Q: What surface of the target does the binder cover?

A: The target is a histidine phosphatase family protein from Actinomycetota, and the 94-residue minibinder covers an exposed strand edge and the neighbouring loops. All structures and binding effects here are computed, not measured.

Target: MTTLILLRHGRTDFNVSGRLQGSLDVPLGAAGRDQARAAARHLRVSYGTPNLLLTSPLLRAWDTAREIGSAVGAEAIADARLTQRSYGVWEGLTWDEVRERWPEQYAARMRGADPAIDGWGRSEVVAQRVADCLAEACRGARLVTVVSHGSAIMLGALRLLGLPASSTVLGKLPHGHWNVMTRSATGAWSLERYAIDPSAARLPRGVETQDVD

Starting binder: MNLKVEFQREEDARQFFRGIGRQLREEAKEPPEEARRHRLRIFDSDGNVLEEQIILLSNGRVTSSRSRSRSRSSRSSRSSRSFRLVVMERVLGR

A model of the two together, with the target as the first chain:
């Protein structure tokens, strides 16, 4: 049996300002570094050293993974299959700017469809590449820790569970939170725990920005 | 489908509960050969059932019932740090 930790990177300044990131290489913000350190402490105590620590190569994920690696005694290894969904021409914009300029495509996205815009990372493609990476990483391992992004984690997990990319069963993780999945000896995937909070103290979540990943 | 997932937040468990209900009703558009019953339950850390939904697929029809605990106290929220969604499927014999 393999335990898989799927962790969403810490917050960035674009998360604070409500600007879409996707493939833009926005660095981890100060609050995001605090989240990464909290996750690292919790993961060290709860799971110890993983056989493999993988991360998206994008800075916000990479820096989160480096904090974790320092605490758990593992080197972070980048894998491009773990990058976030490209938002295409919407990258760098706010949702309000997107809605104003692409009202129909915005409405389609709010219903969960892949919008017809240039450069958009199709949900089935993202799901497949992330799931392939996760399945490969877990082969012959006891514990694998993966740092990635909101859409990438959600779509990859849905694919491993045999659910369509359009499924609304699984949501996006809060920043710095993780899911726990297991793979049985027969290769079956299970979601064991959802959205584990790295903090020992539960802080108010009153001031929230839109999820711009 | 049989499923057991642990959550730290009740609202996440309820989101899963609703999402699985929607998925099962969508799948019922092509009903199974044999009648099936799915029982979805949300438990708090003390084992109290917070919400239950029963979805029955029989003879090309979907029948469902849903109940939510009204007597859950704020004390349960203070003491409970985990919630569990359990989905149990039963094939109904003839």
């Amino acid at each position: 049996m393999t335990t898989l930790i799927l962790l969403r990177h810490g917050r960035t300044d674009f998360n604070v300002s409500g600007r879409l990131q996707g493939s833009l290489d926005v660095p981890l913000g100060a609050a995001g570094r605090d989240q990464a350190r909290a996750a690292a402490r919790h993961l060290r105590v709860s799971y110890g050293t993983p056989n493999l620590l993988l991360t998206s190569p994008l800075l916000r994920a990479w820096d989160t993974a480096r904090e974790i690696g320092s605490a758990v005694g593992a080197e972070a290894i980048a894998d491009a299959r773990l990058t976030q969904r490209s938002y295409g021409v919407w990258e760098g914009l706010t949702w309000d700017e997107v809605r104003e300029r692409w009202p129909e495509q915005y409405a389609a996205r709010m219903r969960g469809a892949d919008p017809a815009i240039d450069g958009w990372g199709r949900s089935e493609v993202v799901a497949q590449r992330v799931a392939d990476c996760l399945a490969e990483a877990c082969r012959g391992a006891r514990l694998v820790t993966v740092v990635s992004h909101g859409s990438a984690i959600m779509l990859g997990a849905l694919r491993l569970l045999g659910l369509p990319a359009s499924s609304t069963v699984l949501g996006k993780l809060p920043h710095g939170h993780w899911n726990v999945m297991t793979r049985s000896a027969t290769g079956a995937w299970s979601l064991e725990r959802y959205a584990i909070d790295p903090s020992a103290a539960r802080l108010p979540r009153g001031v929230e920005t839109q999820d711009v990943d | 489908m049989n499923l057991k997932v642990e959550f730290q937040r009740e609202e996440d468990a309820r989101q899963f509960f609703r999402g699985i209900g929607r998925q099962l009703r969508e799948e019922a558009k092509e009903p199974p050969e044999e009648a099936r019953r799915h029982r979805l339950r949300i438990f708090d850390s003390d084992g109290n059932v917070l919400e239950e939904q029963i979805i029955l697929l029989s003879n090309g029809r979907v029948t469902s019932s849903r109940s939510r605990s009204r007597s859950r106290s704020s004390r349960s929220s203070r003491s409970s740090r985990s919630f569990r969604l359990v989905v149990m499927e039963r094939v109904l014999g003839r």

The binder's first strand pairs with the target strand running from L191 to I196, and its first helix lies against target T168, V169 and L170. Each mutant is compared with the baseline, the best design so far.

Q: Do I20V and Q23H together impair binding?

A: No, they improve predicted binding and enter the baseline. In the binder's helix, V20 keeps the isoleucine's contact with target V169. Q23 only grazes target S167, whereas H23 rests against P164 and V169. The ring may cover this nonpolar patch better, though neither edit is tested alone.

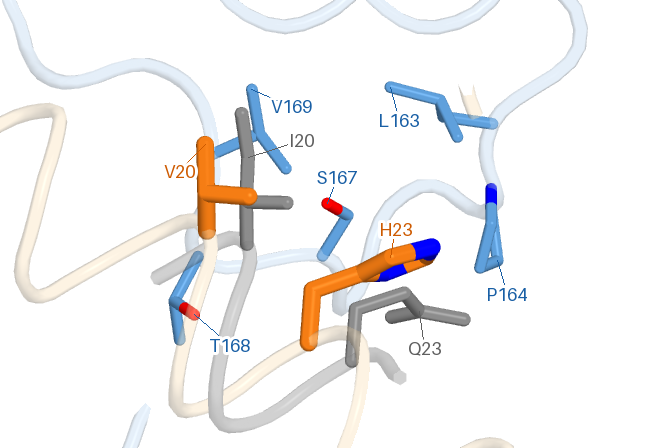
Q23H and I20V near target P164, S167 and V169, with old side chains gray, new ones orange and target residues blue. Dashes in these pictures mark polar contacts in a single prediction; the description keeps to bonds found in a majority of the models.

Q: Does the L56V mutant outperform the baseline?

A: Yes, it is predicted to bind better, and the edit is kept. Neither residue, in the binder's third strand, makes steady contact with the target. Valine generally suits strands, so the benefit may lie in the binder's own fold.

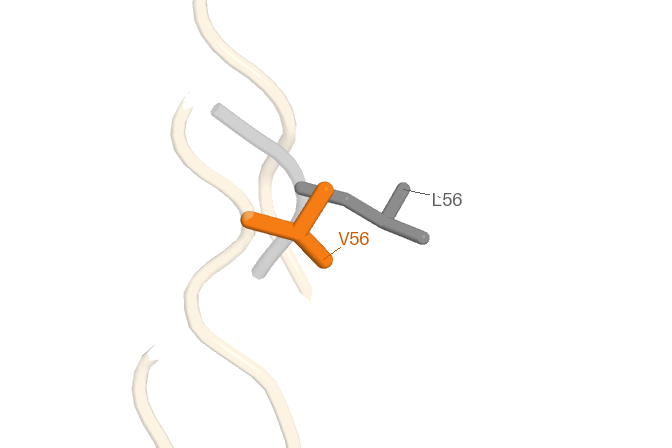
L56V, with no target residue near enough to draw.

Q: Tell me if F7Y compromises binding.

A: Yes, predicted binding suffers badly. F7, in the binder's first strand, lies against target Y194, and with tyrosine the complex cannot be modelled reliably. The added hydroxyl may be hard to accommodate in a snug, nonpolar spot.

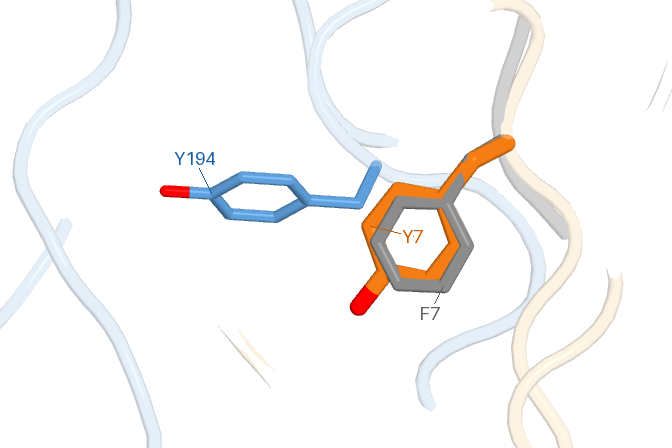
F7Y overlaid on the earlier pose, beside target Y194.

Q: Do E6Q and R9Q impair binding?

A: Yes, predicted binding falls sharply. Binder Q6 keeps the backbone hydrogen bonds to target E192 and Y194 but loses the glutamate's salt bridge to R193. In the following binder loop, R9 touches target D197 and R205 and pairs with D197's charge, while Q9 makes no lasting contact. The helix also loses hydrogen bonds to target S167 and T168. The lost charge pairs plausibly matter, but their shares are unknown.

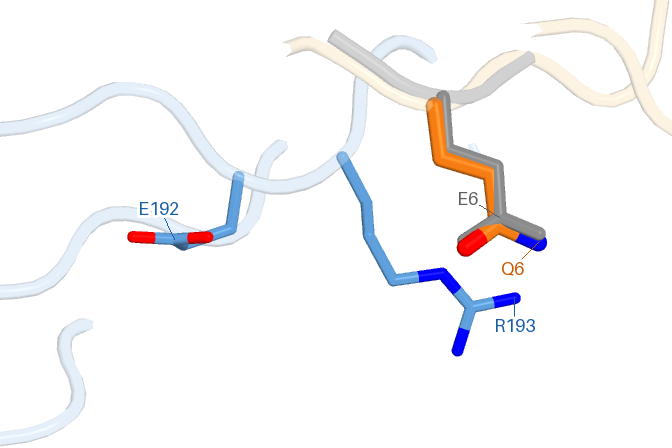
E6Q beside target E192 and R193.

Q: Does the mutant with R9S and V56R outperform the baseline?

A: No, it is predicted to do far worse, with no dependable placement on the target. Serine is probably too short to replace arginine against target D197 and R205, while a charge at binder position 56 could disturb the fold. Either might be responsible.

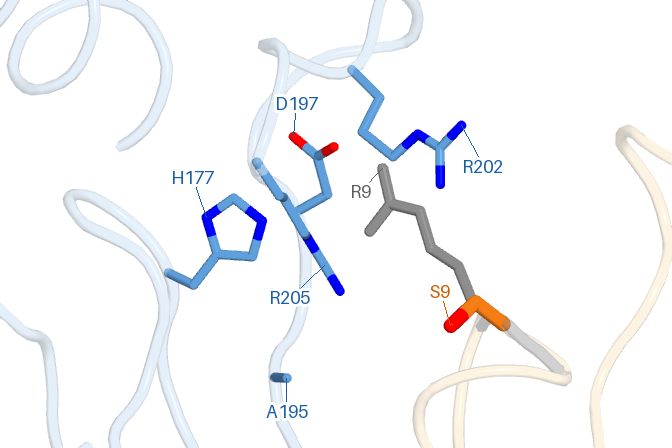
R9S overlaid on the earlier pose, near target D197, R202 and R205.

Q: Tell me if K4L with F7E compromises binding.

A: Yes, severely in the prediction, which leaves the binder's position uncertain. Binder K4 only brushes target L191 and E192, but F7E swaps the ring against target Y194 for a charge. That seems the likelier cause, although the edits come together.

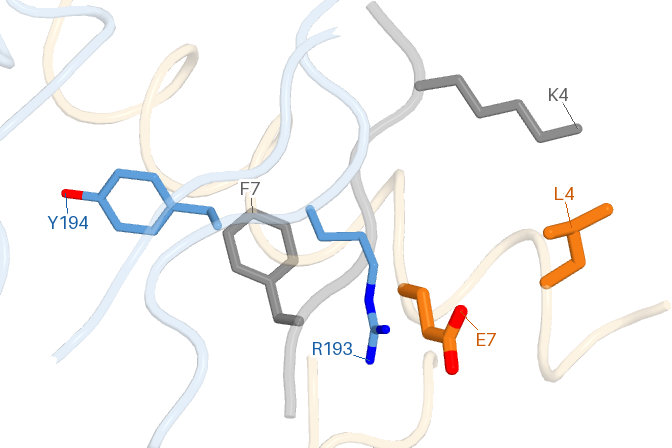
K4L and F7E overlaid on the earlier pose, near target R193 and Y194.

Q: Do V5S and F16H impair binding?

A: Yes, predicted binding is heavily impaired, and no convincing complex emerges. In the baseline, the binder's strand residue V5 sits against target L191 and R193, and its helix residue F16 against V169, L170, L191 and Y194. Both replacements bring polar groups to a largely greasy surface, which probably suits them poorly.

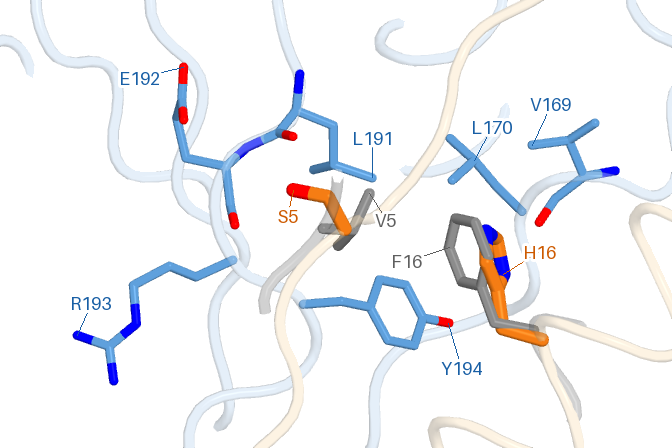
V5S and F16H overlaid on the earlier pose, near target V169, L170, L191 and Y194.

Q: Does the mutant with V5I and H23Q outperform the baseline?

A: No, it is predicted to underperform by a wide margin. Binder I5 still touches target L191 and R193. Q23 retains the hydrogen bond to target S167 and the contact with V169, but backbone hydrogen bonds from binder positions 19 and 23 to target T168 disappear. Histidine may seat the helix better, though the bulkier isoleucine could also contribute.

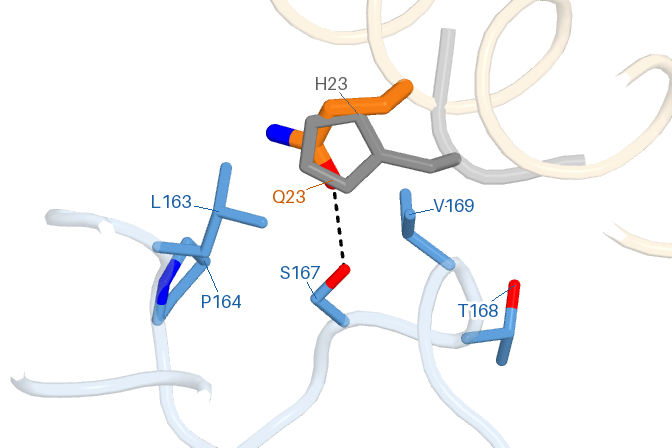
H23Q beside target S167, T168 and V169.

Q: Tell me if E11D compromises binding.

A: No, predicted binding is essentially intact, and the baseline stays. E11, in the binder's helix, hardly reaches target R205, and the shorter aspartate has no steady contact, so there seems little to lose.

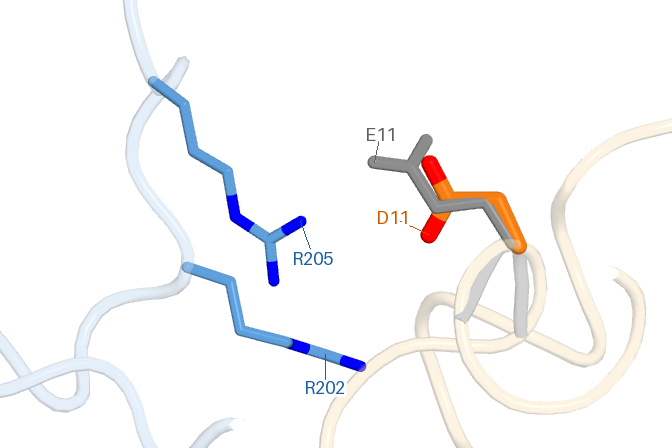
E11D near target R202 and R205.

Q: Does F16G impair binding?

A: Yes, greatly, according to the prediction, and the binder has no trustworthy pose. Glycine removes the side chain covering target V169, L170, L191 and Y194. It probably leaves a cavity and may also loosen the helix.

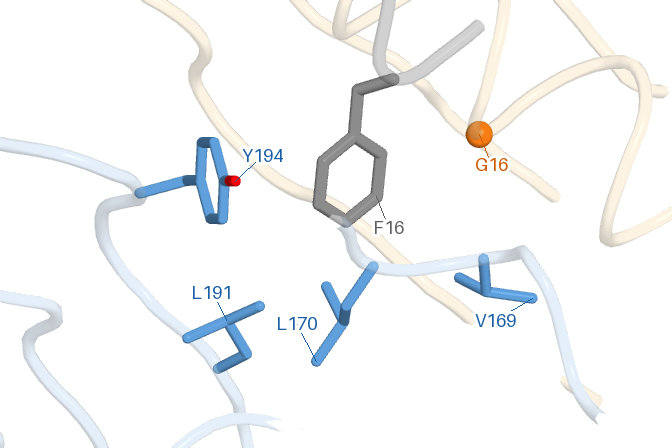
F16G beside target V169, L170, L191 and Y194.

Q: Does the mutant with V5F and F16H outperform the baseline?

A: No, its predicted binding is much worse, and its placement is unresolved. Phenylalanine may crowd the space binder V5 fills beside target L191 and R193, while histidine again makes binder position 16 more polar. The effects cannot be separated.

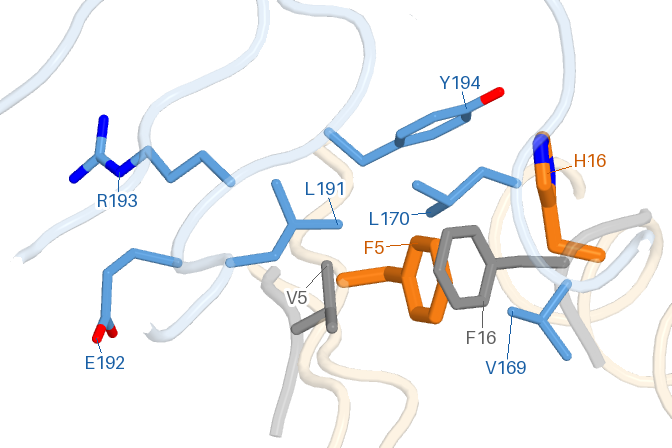
V5F and F16H near target V169, L191, R193 and Y194.

Q: Tell me if V5R compromises binding.

A: Yes, predicted binding drops steeply, with no reliable arrangement of the chains. A long, positive side chain replaces the binder's compact valine beside target L191 and the positive R193. Both bulk and charge are plausible problems.

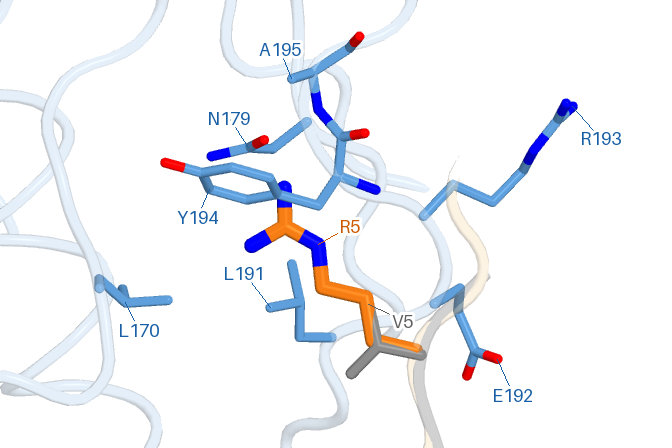
V5R overlaid on the earlier pose, near target L191, R193 and Y194.

Q: Do D12E and R22Q impair binding?

A: Yes, predicted binding is much weaker. In the binder's helix, E12 keeps the aspartate's salt bridge to target R205 and adds contact with Y194. Q22 hydrogen-bonds to target T168, which R22 scarcely touches. However, binder G19 and H23 lose hydrogen bonds to target T168 and S167, respectively. The local gains do not explain the result, but a shifted helix might.

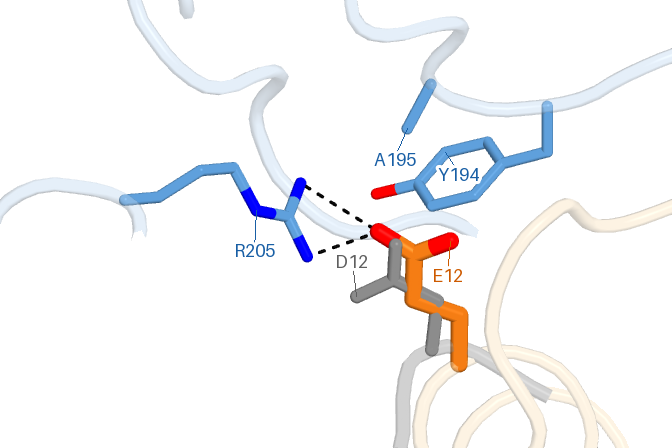
D12E near target Y194 and R205.

Q: Does the mutant with R9Y and F16M outperform the baseline?

A: Yes, it is predicted to bind better, and both edits are kept. Binder Y9 trades the salt bridge with target D197 for a hydrogen bond and lies against D197, R202 and R205. This may relieve repulsion between binder R9 and target R205 while preserving reach. M16 gives up target V169 and L170 but still supplies a nonpolar side chain against L191 and Y194. Neither edit can be credited alone.

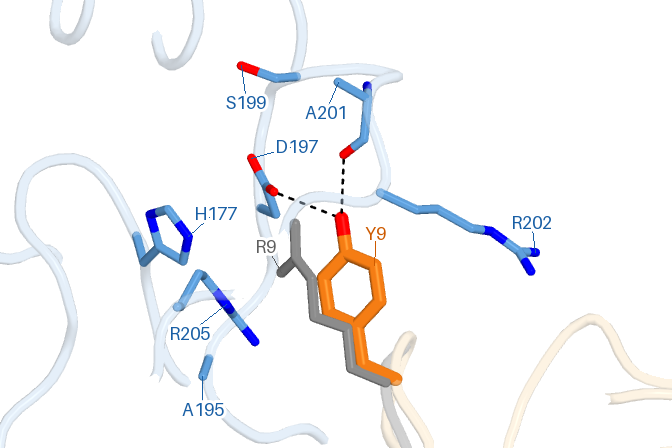
R9Y among target D197, R202 and R205.

Q: Tell me if Q8Y with G19H compromises binding.

A: Yes, predicted binding is far poorer. The binder's loop residue Q8 touches target I196 and D197 and hydrogen-bonds to the D197 backbone, whereas Y8 merely skims A200 and A201. Binder H19 touches target T168 and hydrogen-bonds to its backbone, but binder R22 and H23 lose contact with target T168 and P164, respectively. Losing the glutamine's anchor, crowding the helix, or both could explain the drop.

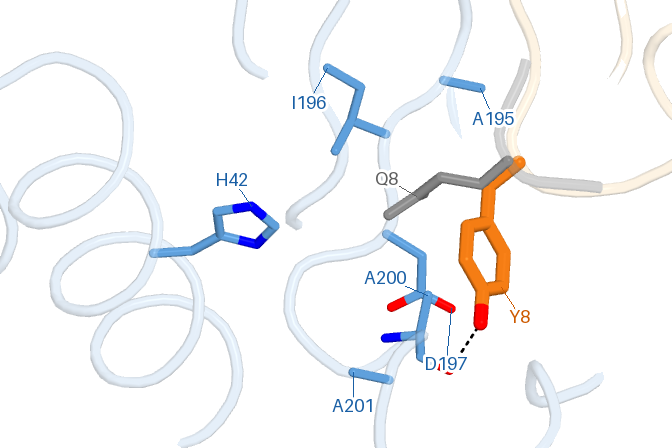
Q8Y near target I196, D197, A200 and A201.

Q: Which design comes out best overall?

A: The one carrying R9Y, F16M, I20V, Q23H and L56V. It is predicted to bind far better than the start, and its interface is modelled with confidence.

Final binder: MNLKVEFQYEEDARQMFRGVGRHLREEAKEPPEEARRHRLRIFDSDGNVLEEQIIVLSNGRVTSSRSRSRSRSSRSSRSSRSFRLVVMERVLGR

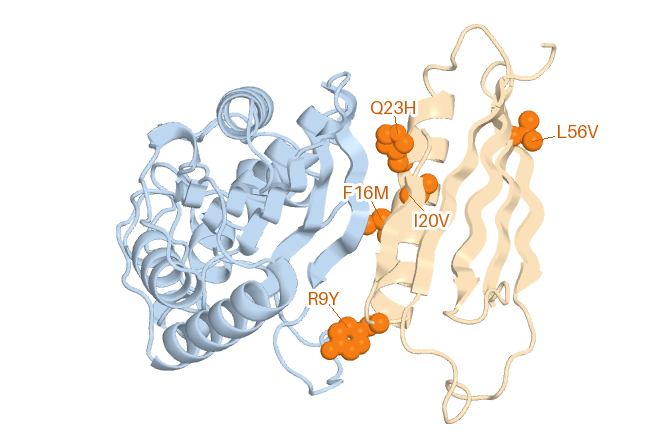
The final complex, with the target pale blue, the binder pale orange and the changed side chains as orange spheres.

Q: What does this target want from a binder?

A: The predictions favor a strand paired with target E192 and Y194, with compact V5 against target L191, acidic E6 beside R193 and F7 against Y194. In the next loop, they favor binder Q8 reaching the target D197 backbone and a long side chain at position 9 that can hydrogen-bond, with tyrosine in the best design.

Along the binder's helix, they favor D12 paired with target R205, a sizeable nonpolar residue at 16, and G19, V20 and H23 fitting closely against the target loop from P164 to V169. Away from the interface, valine is preferred to leucine at binder position 56.

The clearest things to avoid in the binder are arginine at 5, an added hydroxyl at 7 and glycine at 16. Paired edits also caution against polar residues at 5 or 16, and against changes that cost the helix its hydrogen bonds to target S167 and T168.